Side-chain replacements in a nanobody against a YbhB/YbcL family protein

The starting design is a 126-residue nanobody that sits on a patch made mostly of loops on its target, a YbhB/YbcL family Raf kinase inhibitor-like protein from Pseudomonadota.

Target sequence: MKTLLTTALAVSTFCSASAMAATFTLTSQDIAEGHKMHRSFEYAGFGCQGDNLSPQLSWQNVPEGTKSFAITAYDPDAPTGSGWWHWSVINLPASLASLPRGADMTKLGAREMRNDYGQHAFGGACPPKGHGMHRYQFIVWALPEEKLALDENSSAALVGFMLNSMTLGKATLTATYVR

Starting nanobody: EVQLLESGGGLVQPGGSLRLSCAASGFTINDYMMSWVRQAPGKGPEWVSGIMPGVAIAYYADSVQGRFTISRDNSKNTLYLQMNSLRAEDTAVYYCARHGPSGTADANGQMRYDSRGQGTLVTVSS

Predicted complex (target, then binder):
């Protein structure tokens, strides 16, 4: 005579609360998203009468595995057909979370690559008079290597290609300027 | 060695035109910010015009905007200044200048350069 074995299948539902990773973020005491920069960050030369200072930058929520940072400043609105690279910095130590206004990259062990002014430095905003408001995209790039092996005369576009190809994440802060 | 040689200066009447040339050797002119600077008798140097490396983006002092045009010919490694509607106050020695890695203006607004030519005299007189 049939014995009914009732097999109770206990399904344990594990509710895993995944903490949403905080976003890699770039901020500044000197510039703000969508706002016109102060004249301190304008170029000094070619009729531009600024102080040619790099702005203060701070970043947070750095991607896991970061071994260095790069910083770029890029104007996509320059009437060149290919924008204008104002700043390309590589080999910033992973221990950093900020740069002061007018930071000395050599003292930090970083390298300033050739910008589109032909200088190994920050080159401030110098949009042509009457061309209208330009965007200046400041980007911090988290990198999985402590140092990049780039020739000192690498184009800013080549540096940008390398950063895009290898970055663990980037954070952008877009300021504006007009003359 | 880096050399810049200006030519094309001379005597011209008000309203006239001149074209200055600057032949460069020892470097590729397209790789540098290049400028024209002028010095009138008894005065300090005055930046006139500049052109960016690699592109045809040019900048002008307010005193010459709309009258002067800077350009370069990379095949001849030569910088030009076309000067139209010349005035007596344009009388000066004109020289071309190359800006180096720190070619920004100093705290007094004076343009820095690492090389210049010997200059060419432009005289605008009736």
């Amino acid at each position: 005579m049939k014995t009914l074995l009732t097999t109770a299948l206990a399904v344990s539902t594990f509710c895993s609360a995944s903490a949403m990773a905080a976003t890699f973020t770039l901020t500044s005491q000197d510039i703000a998203e969508g706002h016109k920069m102060h004249r301190s960050f304008e170029y000094a030369g070619f009729g531009c009468q600024g102080d040619n200072l790099s702005p203060q930058l701070s970043w947070q929520n750095v991607p896991e595995g970061t071994k260095s940072f790069a910083i770029t400043a890029y104007d996509p609105d320059a009437p060149t057909g290919s924008g204008w690279w104002h700043w390309s910095v590589i080999n910033l130590p992973a221990s950093l979370a900020s740069l002061p206004r007018g930071a000395d990259m050599t003292k930090l062990g970083a390298r300033e690559m050739r910008n589109d002014y032909g200088q190994h430095a920050f080159g401030g905003a110098c949009p042509p008079k009457g061309h209208g408001m330009h965007r200046y995209q400041f980007i911090v790039w988290a990198l999985p290597e402590e140092k990049l092996a780039l020739d000192e005369n690498s184009s800013a576009a080549l540096v940008g290609f390398m950063l895009n190809s290898m970055t663990l994440g980037k954070a952008t802060l877009t300021a504006t300027y007009v003359r | 060695e880096v050399q810049l040689l200006e030519s094309g200066g001379g005597l011209v009447q008000p309203g006239g035109s001149l074209r200055l040339s600057c032949a460069a050797s020892g470097f590729t002119i397209n790789d540098y910010m290049m400028s024209w600077v002028r010095q009138a008798p008894g005065k300090g140097p005055e930046w006139v015009s500049g052109i960016m490396p690699g592109v045809a983006i040019a900048y002008y002092a307010d005193s010459v905007q709309g009258r002067f045009t800077i350009s370069r010919d990379n095949s001849k490694n030569t910088l030009y200044l076309q000067m139209n509607s010349l005035r007596a106050e344009d009388t000066a020695v004109y020289y071309c200048a190359r800006h180096g890695p720190s070619g920004t203006a100093d705290a007094n607004g004076q343009m820095r350069y690492d090389s210049r030519g010997q200059g060419t005299l432009v005289t605008v007189s009736s």

All structures and outcomes here are computed, with no measured affinity behind them. Residues are numbered sequentially along each chain, not by an antibody scheme.

The nanobody surrounds target F46 with M33 from CDR1, framework W47, M52 and Y59 from CDR2, and H99 and M111 from CDR3. Its M33, M52 and P53 also lie against target Y117. Elsewhere, nanobody D62 forms a salt bridge with target K129, and nanobody A105 shares a backbone hydrogen bond with target A44. Each mutant is made from, and compared with, the current lead, meaning the best nanobody so far.

What happens when G100S adds a small polar side chain to CDR3?

Prediction: The modelled interaction gets stronger. Glycine only grazes target Q119, whereas S100 hydrogen-bonds to it through the backbone. Serine is less flexible and may hold the loop in a shape suited to that bond. This mutant becomes the current lead.

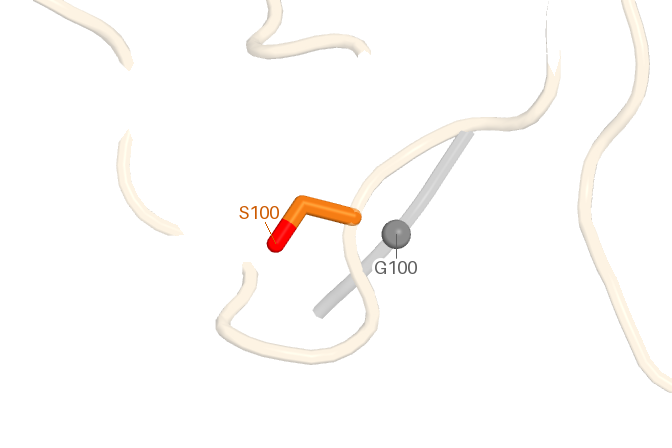
G100S is shown with the old residue gray and the new one orange; target residues, blue in close-ups, are too distant to be drawn here. Dashes in these pictures mark polar contacts in a single prediction; the discussion ignores those that don't recur across predictions.

How does T104K, which puts a positive charge in CDR3, fare?

Prediction: It strengthens the modelled interaction and is carried forward. Neither threonine nor lysine keeps a steady contact with the target, so the contacts do not explain the gain.

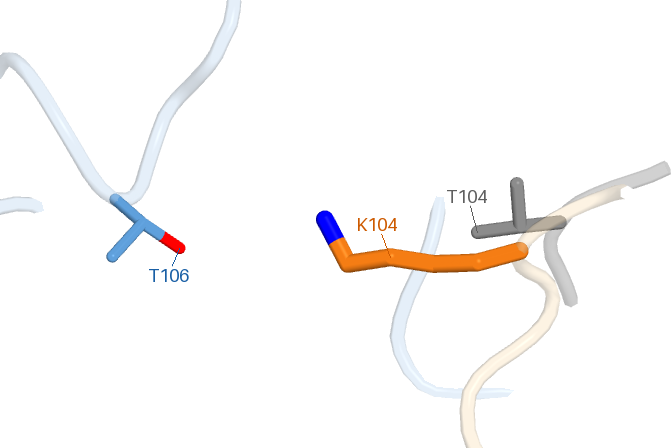
T104K is shown with target T106.

What follows from D31S+L-sized bulk at position 105, that is, D31S+A105L in CDR1 and CDR3?

Prediction: The modelled interaction is stronger, and both replacements join the current lead. Position 31 loses its charge but keeps its backbone hydrogen bond to target R114. A105 has no lasting contact by this stage, while leucine reaches target A44 and N52, and nanobody M111 gains a backbone bond with A44. The added packing is a plausible cause, but neither replacement is tested alone.

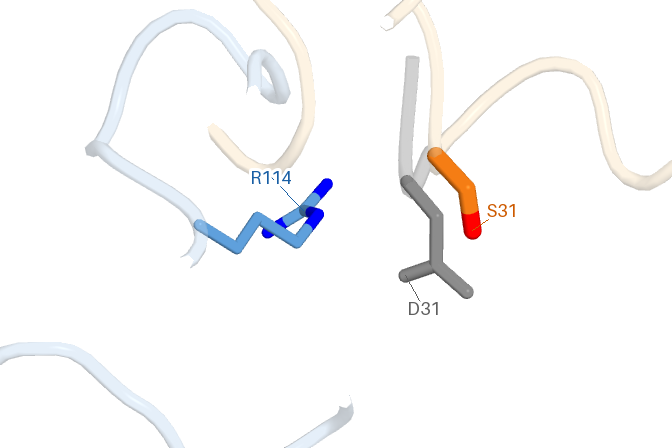
D31S is shown with target R114.

What if I57F+L105A puts a ring in CDR2 and returns position 105 to alanine?

Prediction: The modelled interaction gets much weaker, and the current lead stands. F57 touches target P79 as well as T80, which isoleucine already reaches in the current lead. Alanine gives up target A44 and N52, and nanobody M111 also loses N52. Those losses may matter most, though the phenylalanine could share the blame.

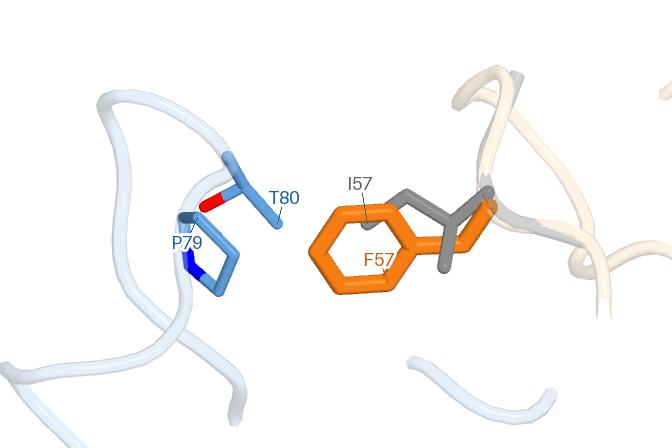
I57F appears beside target P79 and T80.

How does the interface respond to M111W in CDR3?

Prediction: This mutant has a far weaker modelled interaction and is set aside. Methionine rests against target Y43 and N52 and pairs its backbone with that of A44. Tryptophan contacts all of these and hydrogen-bonds to Y43 and the A44 backbone. Nanobody V55 gains target T80, but the salt bridge to target K129 disappears. The bulky ring may shift the nanobody, so local gains need not help the whole interface.

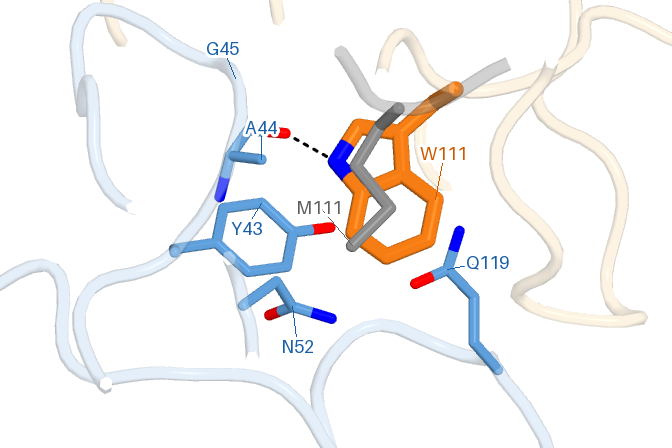
M111W is drawn with target Y43, A44, G45, N52 and Q119.

What does P53K do in CDR2?

Prediction: It weakens the modelled interaction, so proline stays. Lysine keeps the contact with target Y117 and adds G118, but brings its positive charge near target R114. Despite some new packing elsewhere, nanobody S31 loses its bond to R114 and M33 loses target Y43. Repulsion between like charges is a likely contributor.

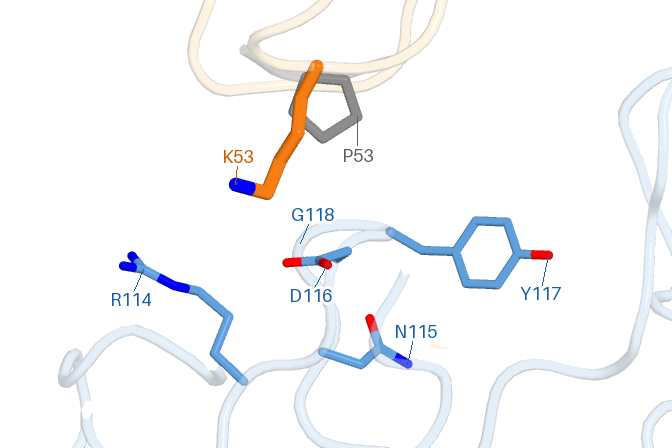
P53K is shown with the target stretch from R114 to G118.

What comes of Y59L, an aromatic-to-aliphatic replacement in CDR2?

Prediction: A much weaker modelled interaction results, and tyrosine is retained. Y59 lies against target F46 and C126 and hydrogen-bonds to the C126 backbone, while leucine keeps only F46. Nanobody M33 and V55 also lose target Y43 and W84, respectively. The site appears to need the reach and hydroxyl of tyrosine.

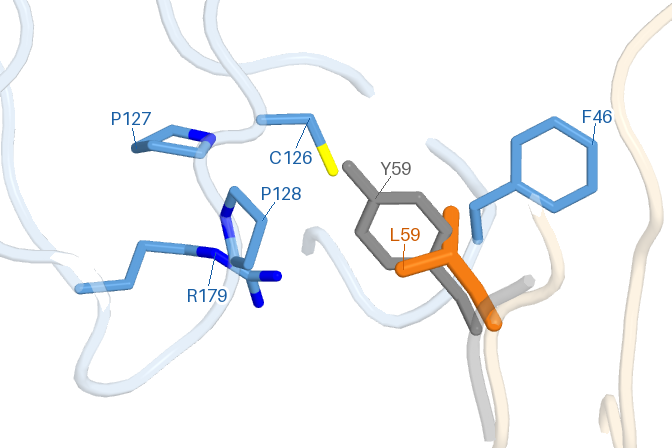
Y59L is drawn with target F46, C126, P127, P128 and R179.

What is the effect of G103K in CDR3?

Prediction: The modelled interaction weakens sharply, leaving the current lead unchanged. Glycine skims target N52, Q119 and A121. Lysine settles against A121, but the backbone hydrogen bond between nanobody P101 and target H120 is lost. Making room for a side chain here may distort the loop.

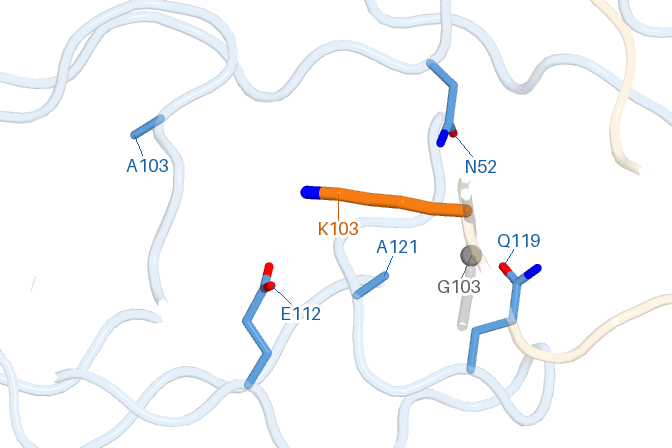
G103K appears with target N52, A103, E112, Q119 and A121.

And S31K+G103R, with a positive charge in both CDR1 and CDR3?

Prediction: The modelled interaction is again far weaker, and neither replacement is kept. K31 preserves the backbone bond to target R114, while R103 meets target A121 and hydrogen-bonds to the N52 backbone. These contacts do not explain the drop. A need for glycine's small size or flexibility would fit both mutants at 103, although K31 may also contribute.

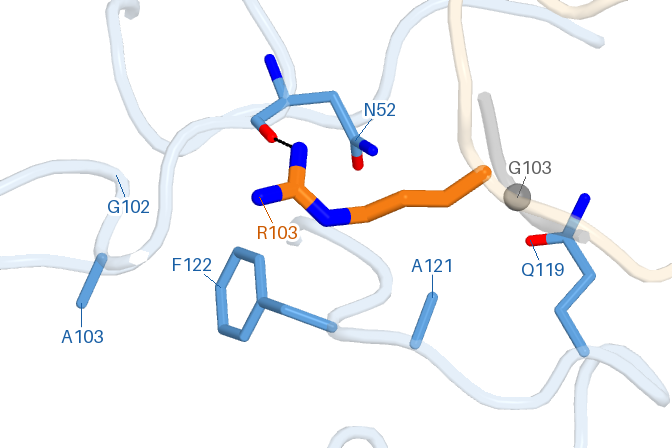
G103R is shown with target N52, G102, A103, Q119, A121 and F122.

How does CDR2 respond to a pair of tryptophans, G50W+V55W?

Prediction: The pair greatly weakens the modelled interaction and is dropped. Where glycine hardly reaches target F46, W50 contacts F46 and Y117 and bonds to the F46 backbone. Position 55 trades target W84 for T80. Nanobody M111 and Y113 gain F46, but M52 and Y59 lose it, and M52 also loses Y117. The new rings seem to displace existing packing, though their separate effects are unknown.

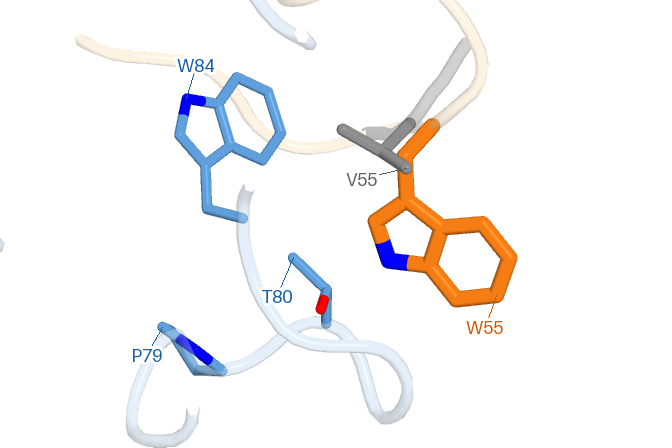
V55W is drawn beside target P79, T80 and W84.

What happens when P101T takes a proline out of CDR3?

Prediction: The modelled interaction is essentially unchanged, and the current lead keeps proline. Both residues make the same backbone hydrogen bond with target H120, which suggests that the main chain matters more here than the proline ring.

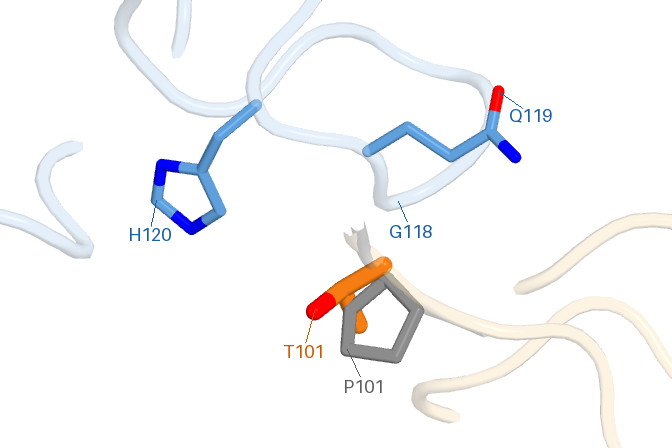
P101T appears with target G118, Q119 and H120.

How does M33Y in CDR1 compare?

Prediction: Its modelled interaction is much weaker, so methionine remains. M33 nestles among target Y43, F46, Y117 and Q119. The mutant cannot be placed reliably on the target, leaving its contacts uncertain. A rigid ring may fit poorly where a flexible chain can adapt.

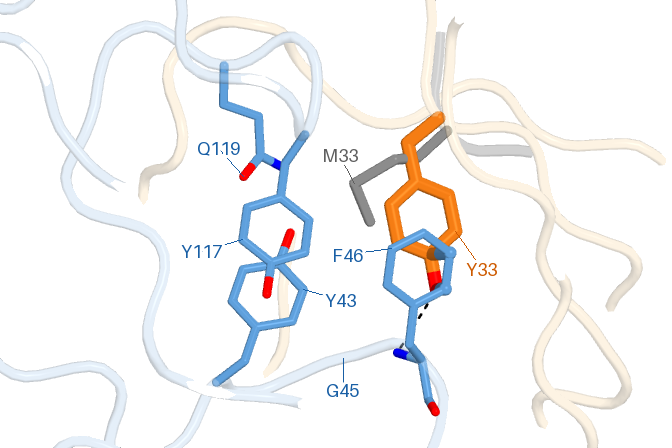
M33Y is shown with target Y43, G45, F46, Y117 and Q119.

What results from shortening two CDR3 side chains with H99N+M111V?

Prediction: The modelled interaction gets weaker, and the mutant is not carried forward. Histidine presses against target F46, which asparagine only brushes. Valine gives up methionine's packing with target Y43 and N52 and its backbone bond with A44, keeping just faint contact with A44 and G45. Either loss, or both, could be responsible.

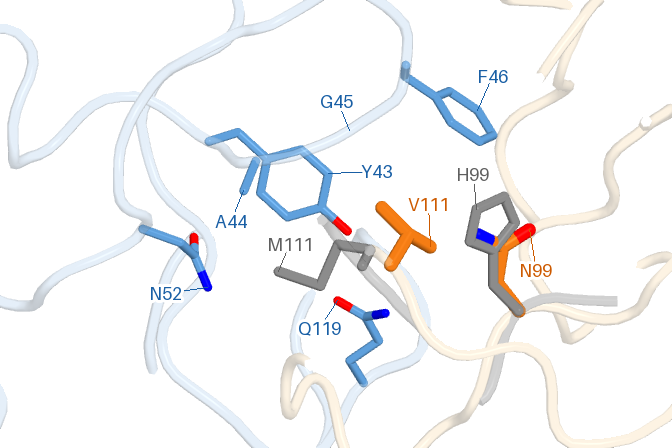
H99N+M111V is drawn with target Y43, A44, G45, F46, N52 and Q119.

What does a larger side chain, L105W, do in CDR3?

Prediction: It makes the modelled interaction far weaker, and leucine stays. Tryptophan retains target A44 and N52, adds Y43 and hydrogen-bonds to the A44 backbone. Meanwhile, nanobody M111 loses its own bond with A44 and its contact with N52. The two positions appear to compete for the same small surface.

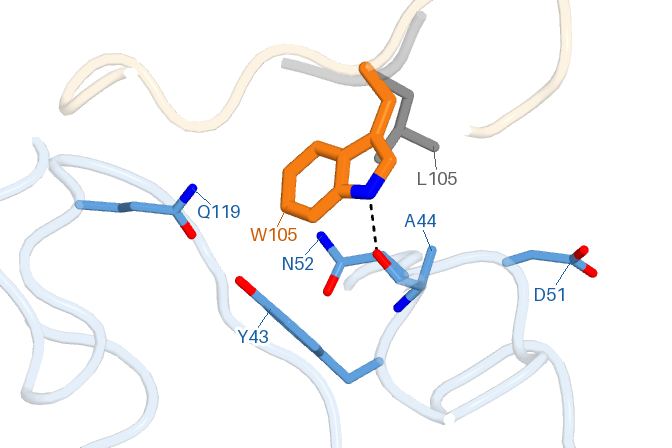
L105W appears with target Y43, A44, D51, N52 and Q119.

What about S100T, which adds a methyl group in CDR3?

Prediction: The modelled interaction weakens, so serine is kept. Both residues bond to target Q119 through the backbone, and the contacts offer no explanation. Threonine's branching might favor a different loop shape.

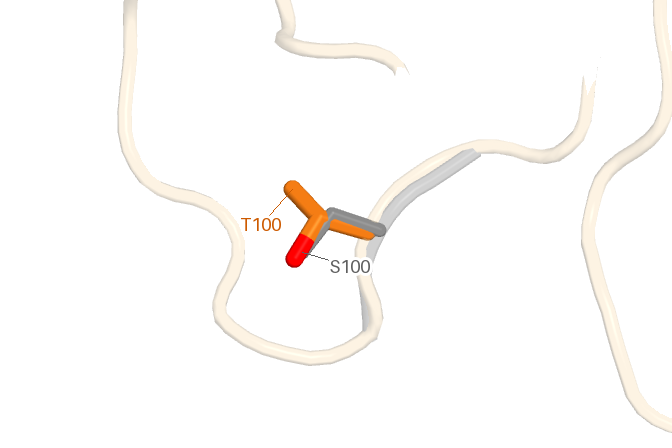
S100T is shown with no target residue near enough to be drawn.

The best design overall is D31S+G100S+T104K+A105L. Its modelled interaction is far stronger than that of the starting nanobody, and its interface is predicted with confidence.

Final nanobody: EVQLLESGGGLVQPGGSLRLSCAASGFTINSYMMSWVRQAPGKGPEWVSGIMPGVAIAYYADSVQGRFTISRDNSKNTLYLQMNSLRAEDTAVYYCARHSPSGKLDANGQMRYDSRGQGTLVTVSS

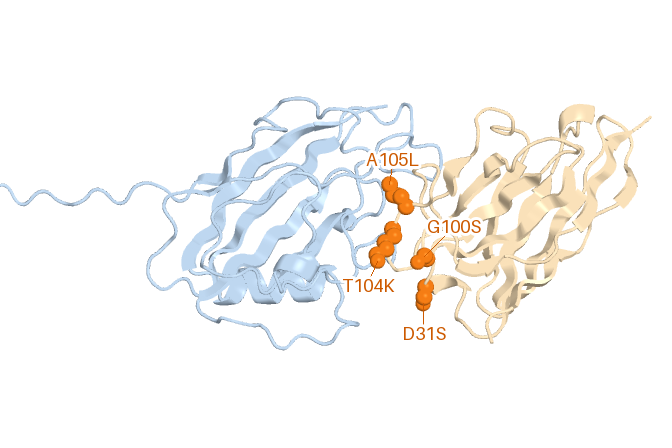
The final complex shows the target in pale blue and the nanobody in pale orange, with side chains that differ from the start as orange spheres.

What, then, does this target want from a binder? The predictions favor enclosing target F46 with nanobody M33, W47, M52, Y59 and H99, with flexible methionine at 33 and a hydrogen-bonding tyrosine at 59. Around that core, the favored design sets nonpolar P53, V55 and I57 against target Y117, W84 and T80, respectively, and pairs acidic D62 with target K129.

In CDR3, the predictions favor serine at 100, glycine at 103, and medium-sized nonpolar residues, L105 and M111, over target Y43, A44 and N52. Backbone hydrogen bonds from nanobody positions 31, 100, 101 and 111 support the interface, with either proline or threonine serving at 101. Lysine at 104 is favored without an evident contact.

The predictions disfavor a positive side chain near target R114, long residues at 103, and tryptophan at 105, at 111, or at 50 and 55 together. On this surface, a larger side chain often gains contacts at a neighbor's expense, so each replacement is best judged by what the whole modelled interface keeps.